Student: Which surface of the target does this minibinder cover? The target is the dual-action ribosomal maturation protein DarP from Actinobacillus pleuropneumoniae serotype 5b.

Target sequence: MAKKRSKNEIDWTDEEEEIIWVSKSEIKRDSEHLKKLGAELIELTPQNLEKIPLDDDLKDAIRQAQSFKLEARRRQIQFIGKLLRNRDPEPIQEALDKVKNRHNQQQALLHKLELVRDQLVNMGDSSLEHLLTEHPQLDRQHLRNLIRGAQKEREANKPPKNYREIFQYLKTEIAE

Starting binder: MTMSDVDARAQAIVREAFRAGGKEPWTDVQRRALRVLEENAVGSTEEISRAYDEFYDLLRELRALDRERRARQ

Backbone model:
């Protein structure tokens, strides 16, 4: 905490301007970070929003933003970013990152199971044996029946009931 | 009516809600005030943008003061 009484010298003016400039840059980056955090919070489902440690005042502002469109929504995002200045963003960001990571991992797994289903219907027994090696909890007979049914549906141009059931079975047994 | 007049009307809604002790939810206060701005917007793009900026600054300030007032109870 140096007192500034002697800073009237020429060299001190330049250093103070540099320090002020750096401080303004850091404040600006915090504002952009908090605005982005607010925008991400608005996109959460109600279930996921409840997992974020938010006080009621901030939570109400976020819920209100979800009902806004276009310019009103953009302005509300900026407003939420400024409200976040009065809170500690670390627990909020950490919880948000956990929700996003779990969501991304779930989506990647479900997409993989769709590809596995298509392999089972197209390739048959070799694909099934590989899958059972990796997931021995799966019922070979049940899957074989569904695969044959899906192949018959495709050949007969019928609704793909068995095709859809393969995915649901894999999802239940592997992703849950 | 000018955009300054519209802005003053919107700000009056927020100030009155604060003076009343914050009994009305701020989201409802905000919606009423924003309707005034949206339905009566007039003037240049810059005048309208300035009114929104001033409104949101006031809203943020009064909500913070309301939170401090409630915390002292």
């Amino acid at each position: 905490m140096a007192k500034k009484r002697s800073k009237n010298e020429i060299d001190w003016t330049d250093e103070e301007e540099e320090i002020i400039w750096v401080s303004k840059s850091e404040i600006k980056r915090d504002s952009e970070h908090l605005k982005k955090l607010g925008a991400e919070l608005i996109e959460l489902t109600p279930q996921n929003l409840e997992k974020i440690p938010l006080d009621d005042d901030l939570k109400d502002a976020i819920r209100q933003a979800q009902s806004f469109k276009l310019e009103a929504r953009r302005r509300q995002i900026q407003f939420i970013g400024k409200l976040l200045r009065n809170r500690d963003p670390e627990p909020i960001q950490e919880a948000l990152d956990k929700v996003k990571n779990r969501h991304n991992q779930q989506q990647a797994l479900l997409h993989k199971l769709e590809l596995v289903r298509d392999q089972l219907v197209n390739m048959g027994d070799s694909s099934l044996e590989h899958l059972l090696t990796e997931h021995p909890q799966l019922d070979r007979q049940h899957l074989r029946n569904l695969i044959r049914g899906a192949q018959k549906e495709r050949e007969a141009n019928k609704p793909p009931k068995n095709y859809r059931e393969i995915f649901q079975y894999l999802k239940t047994e592997i992703a849950e | 009516m000018t955009m300054s007049d519209v802005d003053a009307r919107a700000q009056a809604i927020v100030r009155e809600a604060f003076r009343a002790g914050g009994k009305e939810p701020w989201t409802d206060v905000q919606r009423r005030a924003l309707r005034v701005l949206e339905e009566n917007a007039v003037g240049s793009t810059e005048e309208i943008s300035r009114a929104y900026d001033e409104f949101y600054d006031l809203l943020r300030e009064l909500r913070a003061l309301d939170r401090e007032r409630r915390a002292r109870q």

Tutor: It covers a mostly helical patch, where target F79 lies among charged and polar residues. From the binder's third helix, Y56, L59, R60 and R63 pack against F79, while its second helix reaches target Q64 and Q76. All structures and binding outcomes here are computational estimates, and none has been measured.

Student: What happens with binder mutations T to S at position 27, E to I at 38 and R to Y at 67?

Tutor: Predicted affinity decreases sharply. Originally, T27 rests on target D60 and Q64, E38 grazes target A72, and R67 sits near the like-charged target R87. The candidate has no reliable pose, leaving the cause unclear.

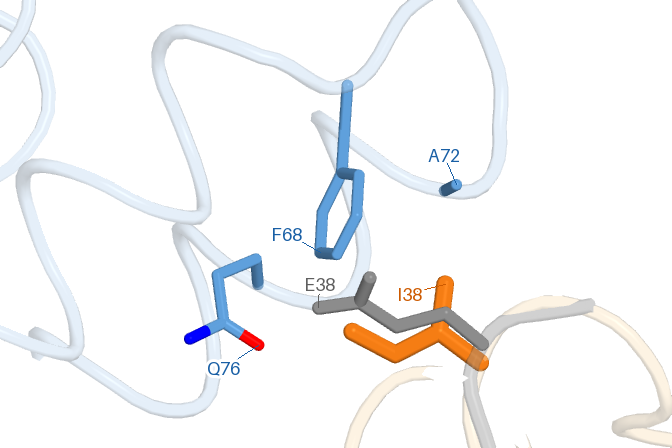
E to I at position 38 near target F68, A72 and Q76, with the old side chain gray, the new orange and target residues blue. Dashes in these pictures mark polar contacts in a single prediction; the discussion ignores those that don't recur across predictions.

Student: And R to A at position 31 with R to I at 63?

Tutor: This is expected to hurt greatly. It removes R31's hydrogen bond to target S67 and R63's salt bridge with target D57. Either loss could matter, but the new contacts are uncertain.

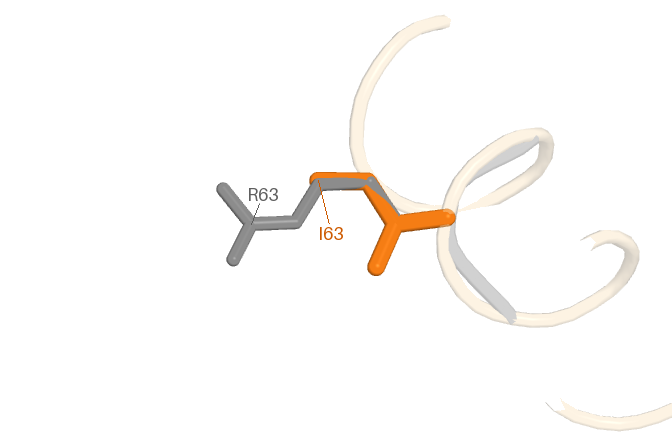
R to I at binder position 63.

Student: What if R to I at position 63 comes with T to A at 27?

Tutor: That pair is also predicted to bind far more weakly than the start. Polar groups facing target D57 and Q64 disappear, and no dependable pose separates the effects.

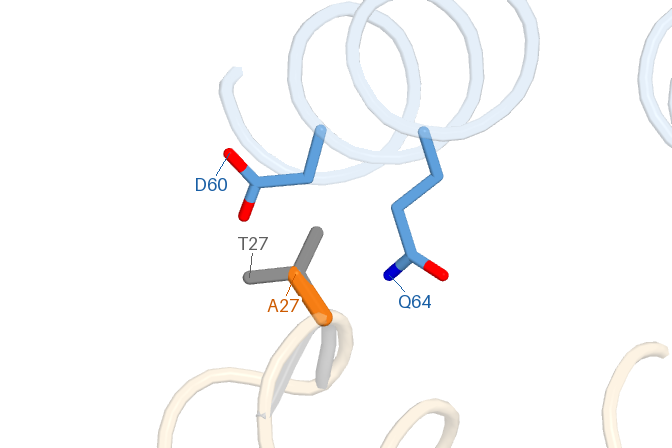
T to A at position 27, with target D60 and Q64.

Student: How about T to A at position 27 with R to A at 60?

Tutor: Predicted affinity increases, making this the best design so far. A27 only brushes target Q64, while A60 retains packing on target F79 and K82. Removing a positive charge beside that lysine may ease repulsion, though neither mutation is tested alone.

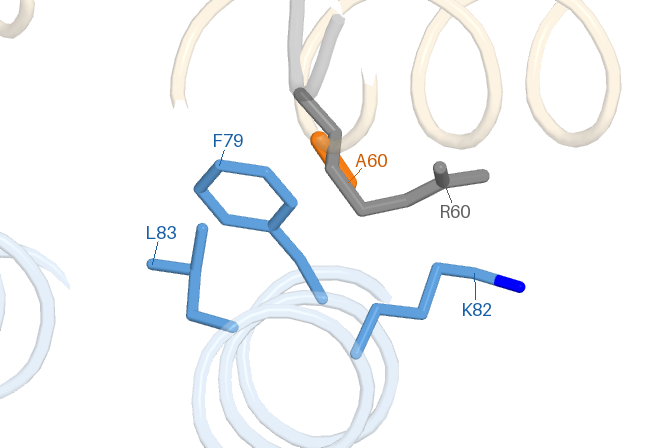
R to A at position 60, with target F79, K82 and L83.

Student: Keeping both, what about W to Y at position 26 and L to Y at 59?

Tutor: They are predicted to destabilize the complex severely. W26 had skimmed target D57, and L59 had packed against target F79. Tyrosine may be too bulky at 59, but its placement is uncertain.

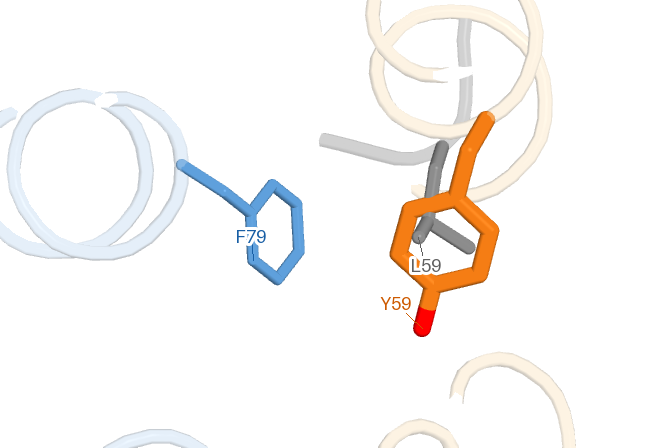
L to Y at position 59, with target F79.

Student: And Q to S at position 30 with A to Y at 64?

Tutor: This candidate is predicted to bind more weakly. Y64 gains packing on target N86, but position 30 loses its hydrogen bond to target Q76, probably because serine is too short.

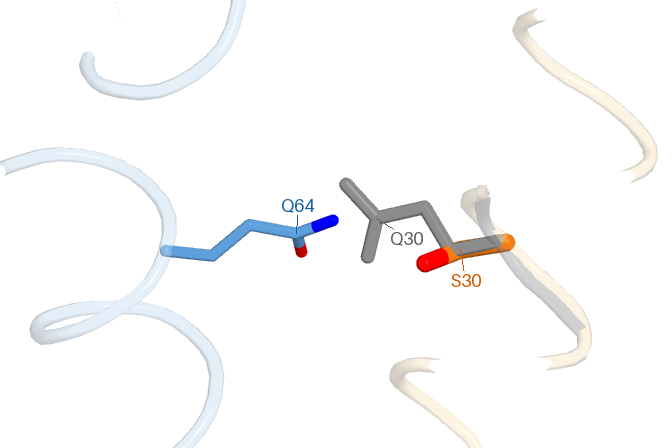
Q to S at position 30, with target Q64.

Student: What of Y to Q at position 52, D to E at 57 and A to Y at 60?

Tutor: Predicted affinity decreases greatly. The mutations alter Y52's packing on target R75, binder D57's salt bridge with target K82, and A60's fit against target F79. No trustworthy pose shows which matters.

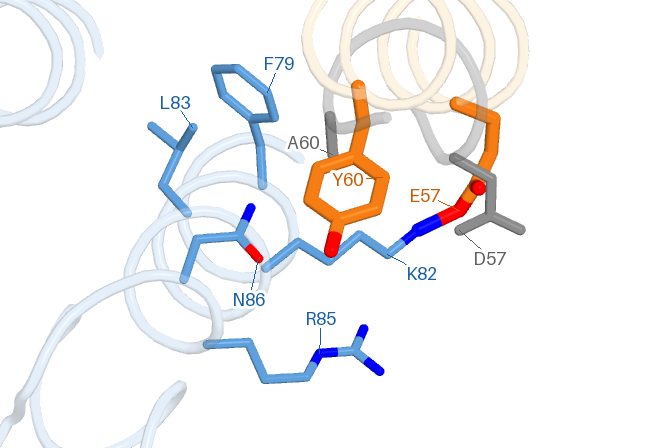
A to Y at position 60 and D to E at 57, with target F79, K82 and R85.

Student: Then A to N at position 27, Y to V at 56 and R to E at 67?

Tutor: These are expected to hurt badly, and the pose is unresolved. Valine may not span target R75 and F79 as Y56 does, and glutamate could repel target D55, with which R67 forms a salt bridge.

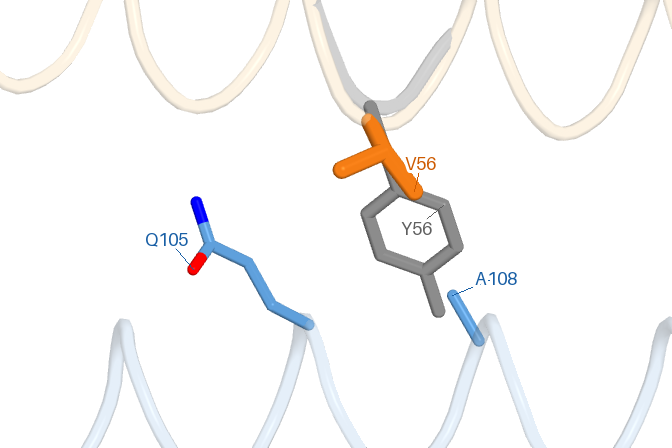
Y to V at position 56, with target Q105 and A108.

Student: Suppose A to N at position 27 joins Y to Q at 52 and R to N at 63?

Tutor: The model predicts much weaker binding. Asparagine cannot reproduce R63's salt bridge with target D57 and may lose its packing on target F79 and L83, although no reliable arrangement confirms this.

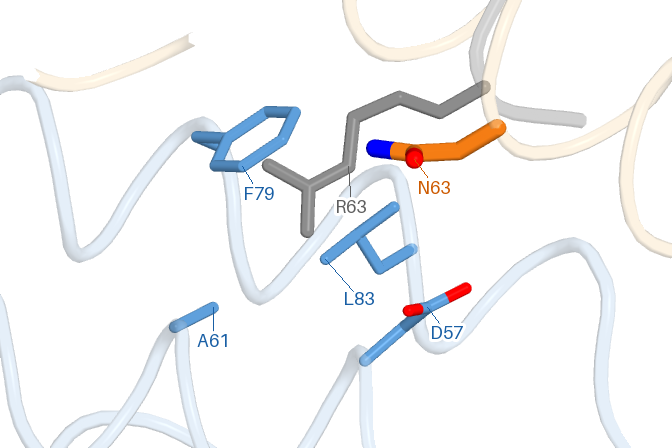
R to N at position 63, with target D57, F79 and L83.

Student: And Y to Q at position 52, D to Q at 57 and L to F at 59?

Tutor: Again, predicted affinity decreases steeply, with no credible pose. Position 57 loses the charge that pairs with target K82, and phenylalanine might crowd target F79 where leucine fits.

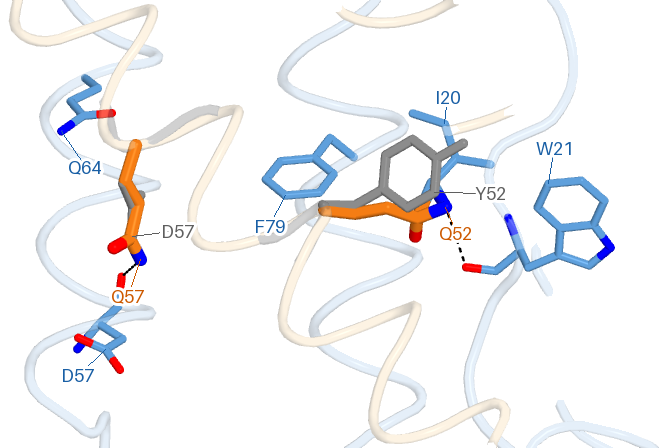
Y to Q at position 52 and D to Q at 57, with target I20, W21 and F79.

Student: What about A to F at position 60, R to H at 63 and A to N at 64?

Tutor: Together they are predicted to stabilize the complex, giving a new best design so far. F60 extends its position's packing to target L83. H63 gives up the salt bridge but lies against target D57, F79 and L83. N64 hydrogen-bonds to target N86, which alanine hardly reached. Any of these could contribute.

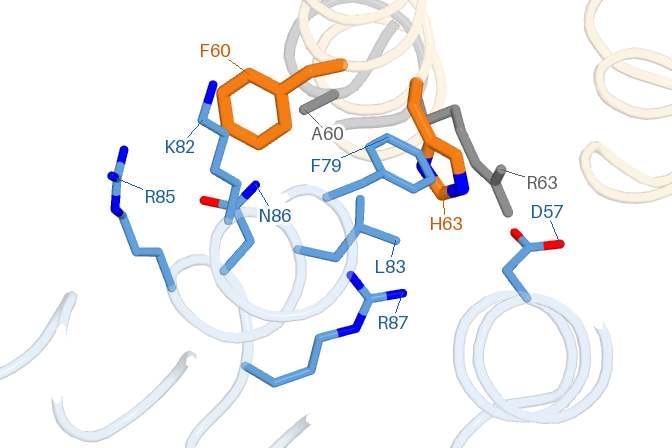
R to H at position 63 and A to F at 60, with target D57, F79, K82 and L83.

Student: From there, what do D to L at position 7, F to A at 60 and H to I at 63 do?

Tutor: This candidate is predicted to bind more tightly and becomes the best design so far. Position 7 makes no lasting contact either way. A60 relinquishes target L83, while I63 keeps histidine's partners, plausibly suiting the nonpolar F79 and L83. Binder N64 now hydrogen-bonds to target R87, and binder E68 to target N86. Since I63 also appears in earlier losing candidates, its surroundings seem to matter.

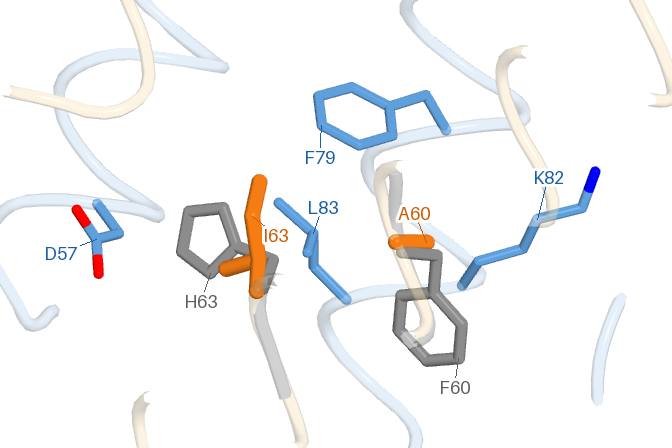
F to A at position 60 and H to I at 63, with target D57, F79, K82 and L83.

Student: With those kept, how do F to V at position 18 and R to T at 31 fare?

Tutor: They are expected to hurt slightly. Position 18 stays off the target, and T31 hydrogen-bonds to target Q64, which R31 only grazed. These contacts do not explain the dip.

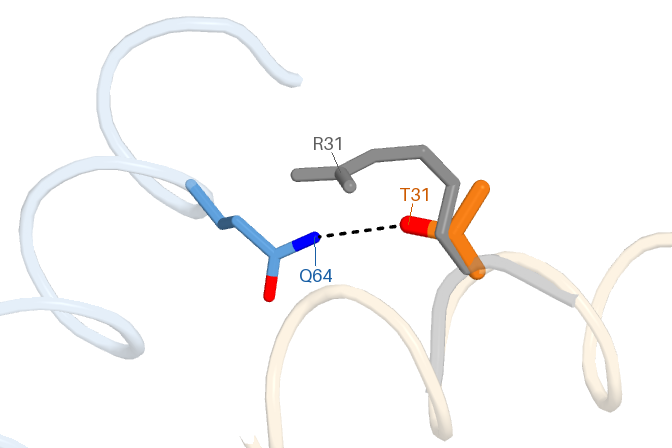
R to T at position 31, with target Q64.

Student: And F to Y at position 18, A to S at 51 and R to M at 67?

Tutor: Predicted affinity is essentially unchanged, so none is kept. The pose shifts, with Y18 reaching target E16 and I19 and S51 still making no steady contact. M67 packs against target N86 and R87 but loses the salt bridge to target D55. Gains and losses may cancel.

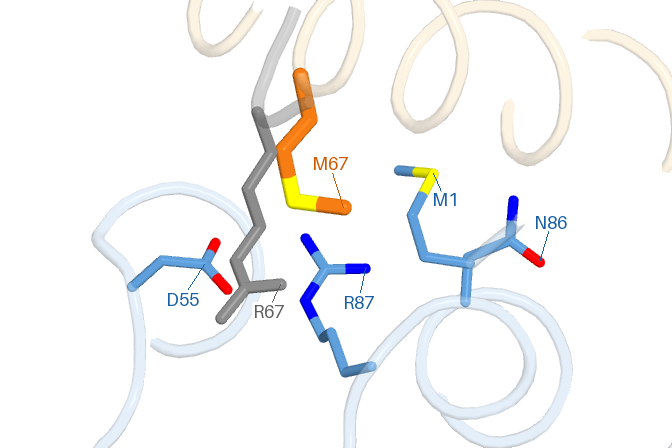
R to M at position 67, with target D55, N86 and R87.

Student: What about Y to Q at position 52, E to Y at 61 and L to Y at 65?

Tutor: They are expected to make little difference and are not carried forward. Q52 keeps the packing on target R75 and adds a hydrogen bond. Two previously unengaged positions reach the target: Y61 lies on I19, V22 and S23, and Y65 brushes E18. Extra contacts need not increase predicted affinity.

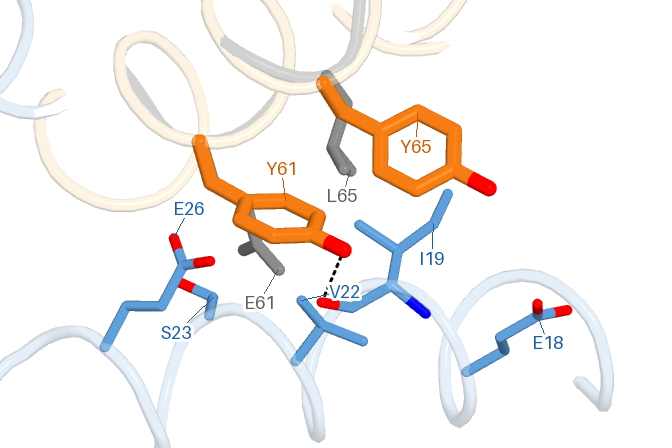
E to Y at position 61 and L to Y at 65, with target E18, I19, V22 and S23.

Student: And D to H at position 57 with L to Y at 59?

Tutor: The pair is predicted to destabilize the complex. The binder sits differently, losing its salt bridge to target K82, while position 59 leaves target F79 for M123. Either mutation could drive the move.

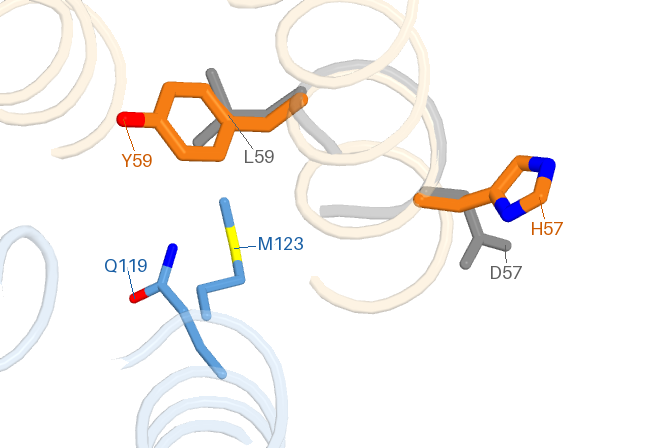
L to Y at position 59 and D to H at 57, with target Q119 and M123.

Student: Which design is best overall?

Tutor: The one with D to L at position 7, T to A at 27, R to A at 60, R to I at 63 and A to N at 64. It is predicted to bind far more tightly than the start, with a confidently modelled interface.

Its sequence: MTMSDVLARAQAIVREAFRAGGKEPWADVQRRALRVLEENAVGSTEEISRAYDEFYDLLAELINLDRERRARQ

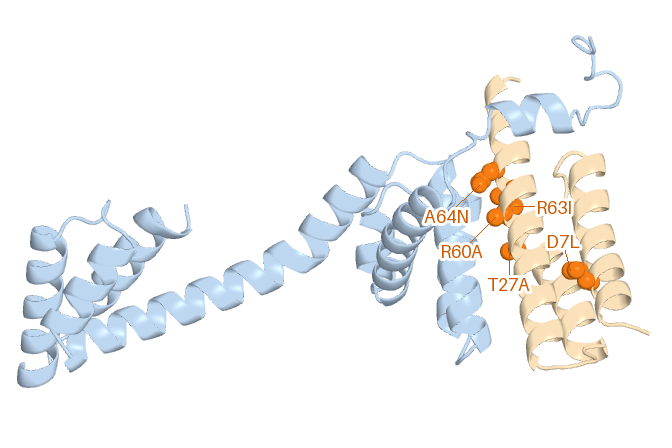
The final complex, with the target pale blue, the binder pale orange and side chains differing from the start as orange spheres.

Student: So what does this target want from a binder?

Tutor: The predictions favor largely nonpolar packing around target F79 and L83, supplied by binder Y56, L59, A60 and I63. Polar partners surround it: binder Q30 with target Q76, binder D57 with target K82, binder R67 with target D55, and binder N64 and E68 around target N86. Binder A27 offers a small side chain to target D60, and position 52 can meet target R75 with tyrosine or, in one combination, glutamine.

They disfavor aromatics at binder position 59, replacing aspartate at 57, shortening 30 or 56, and tyrosine or glutamate at 67. Because every candidate combines mutations, each preference remains an inference.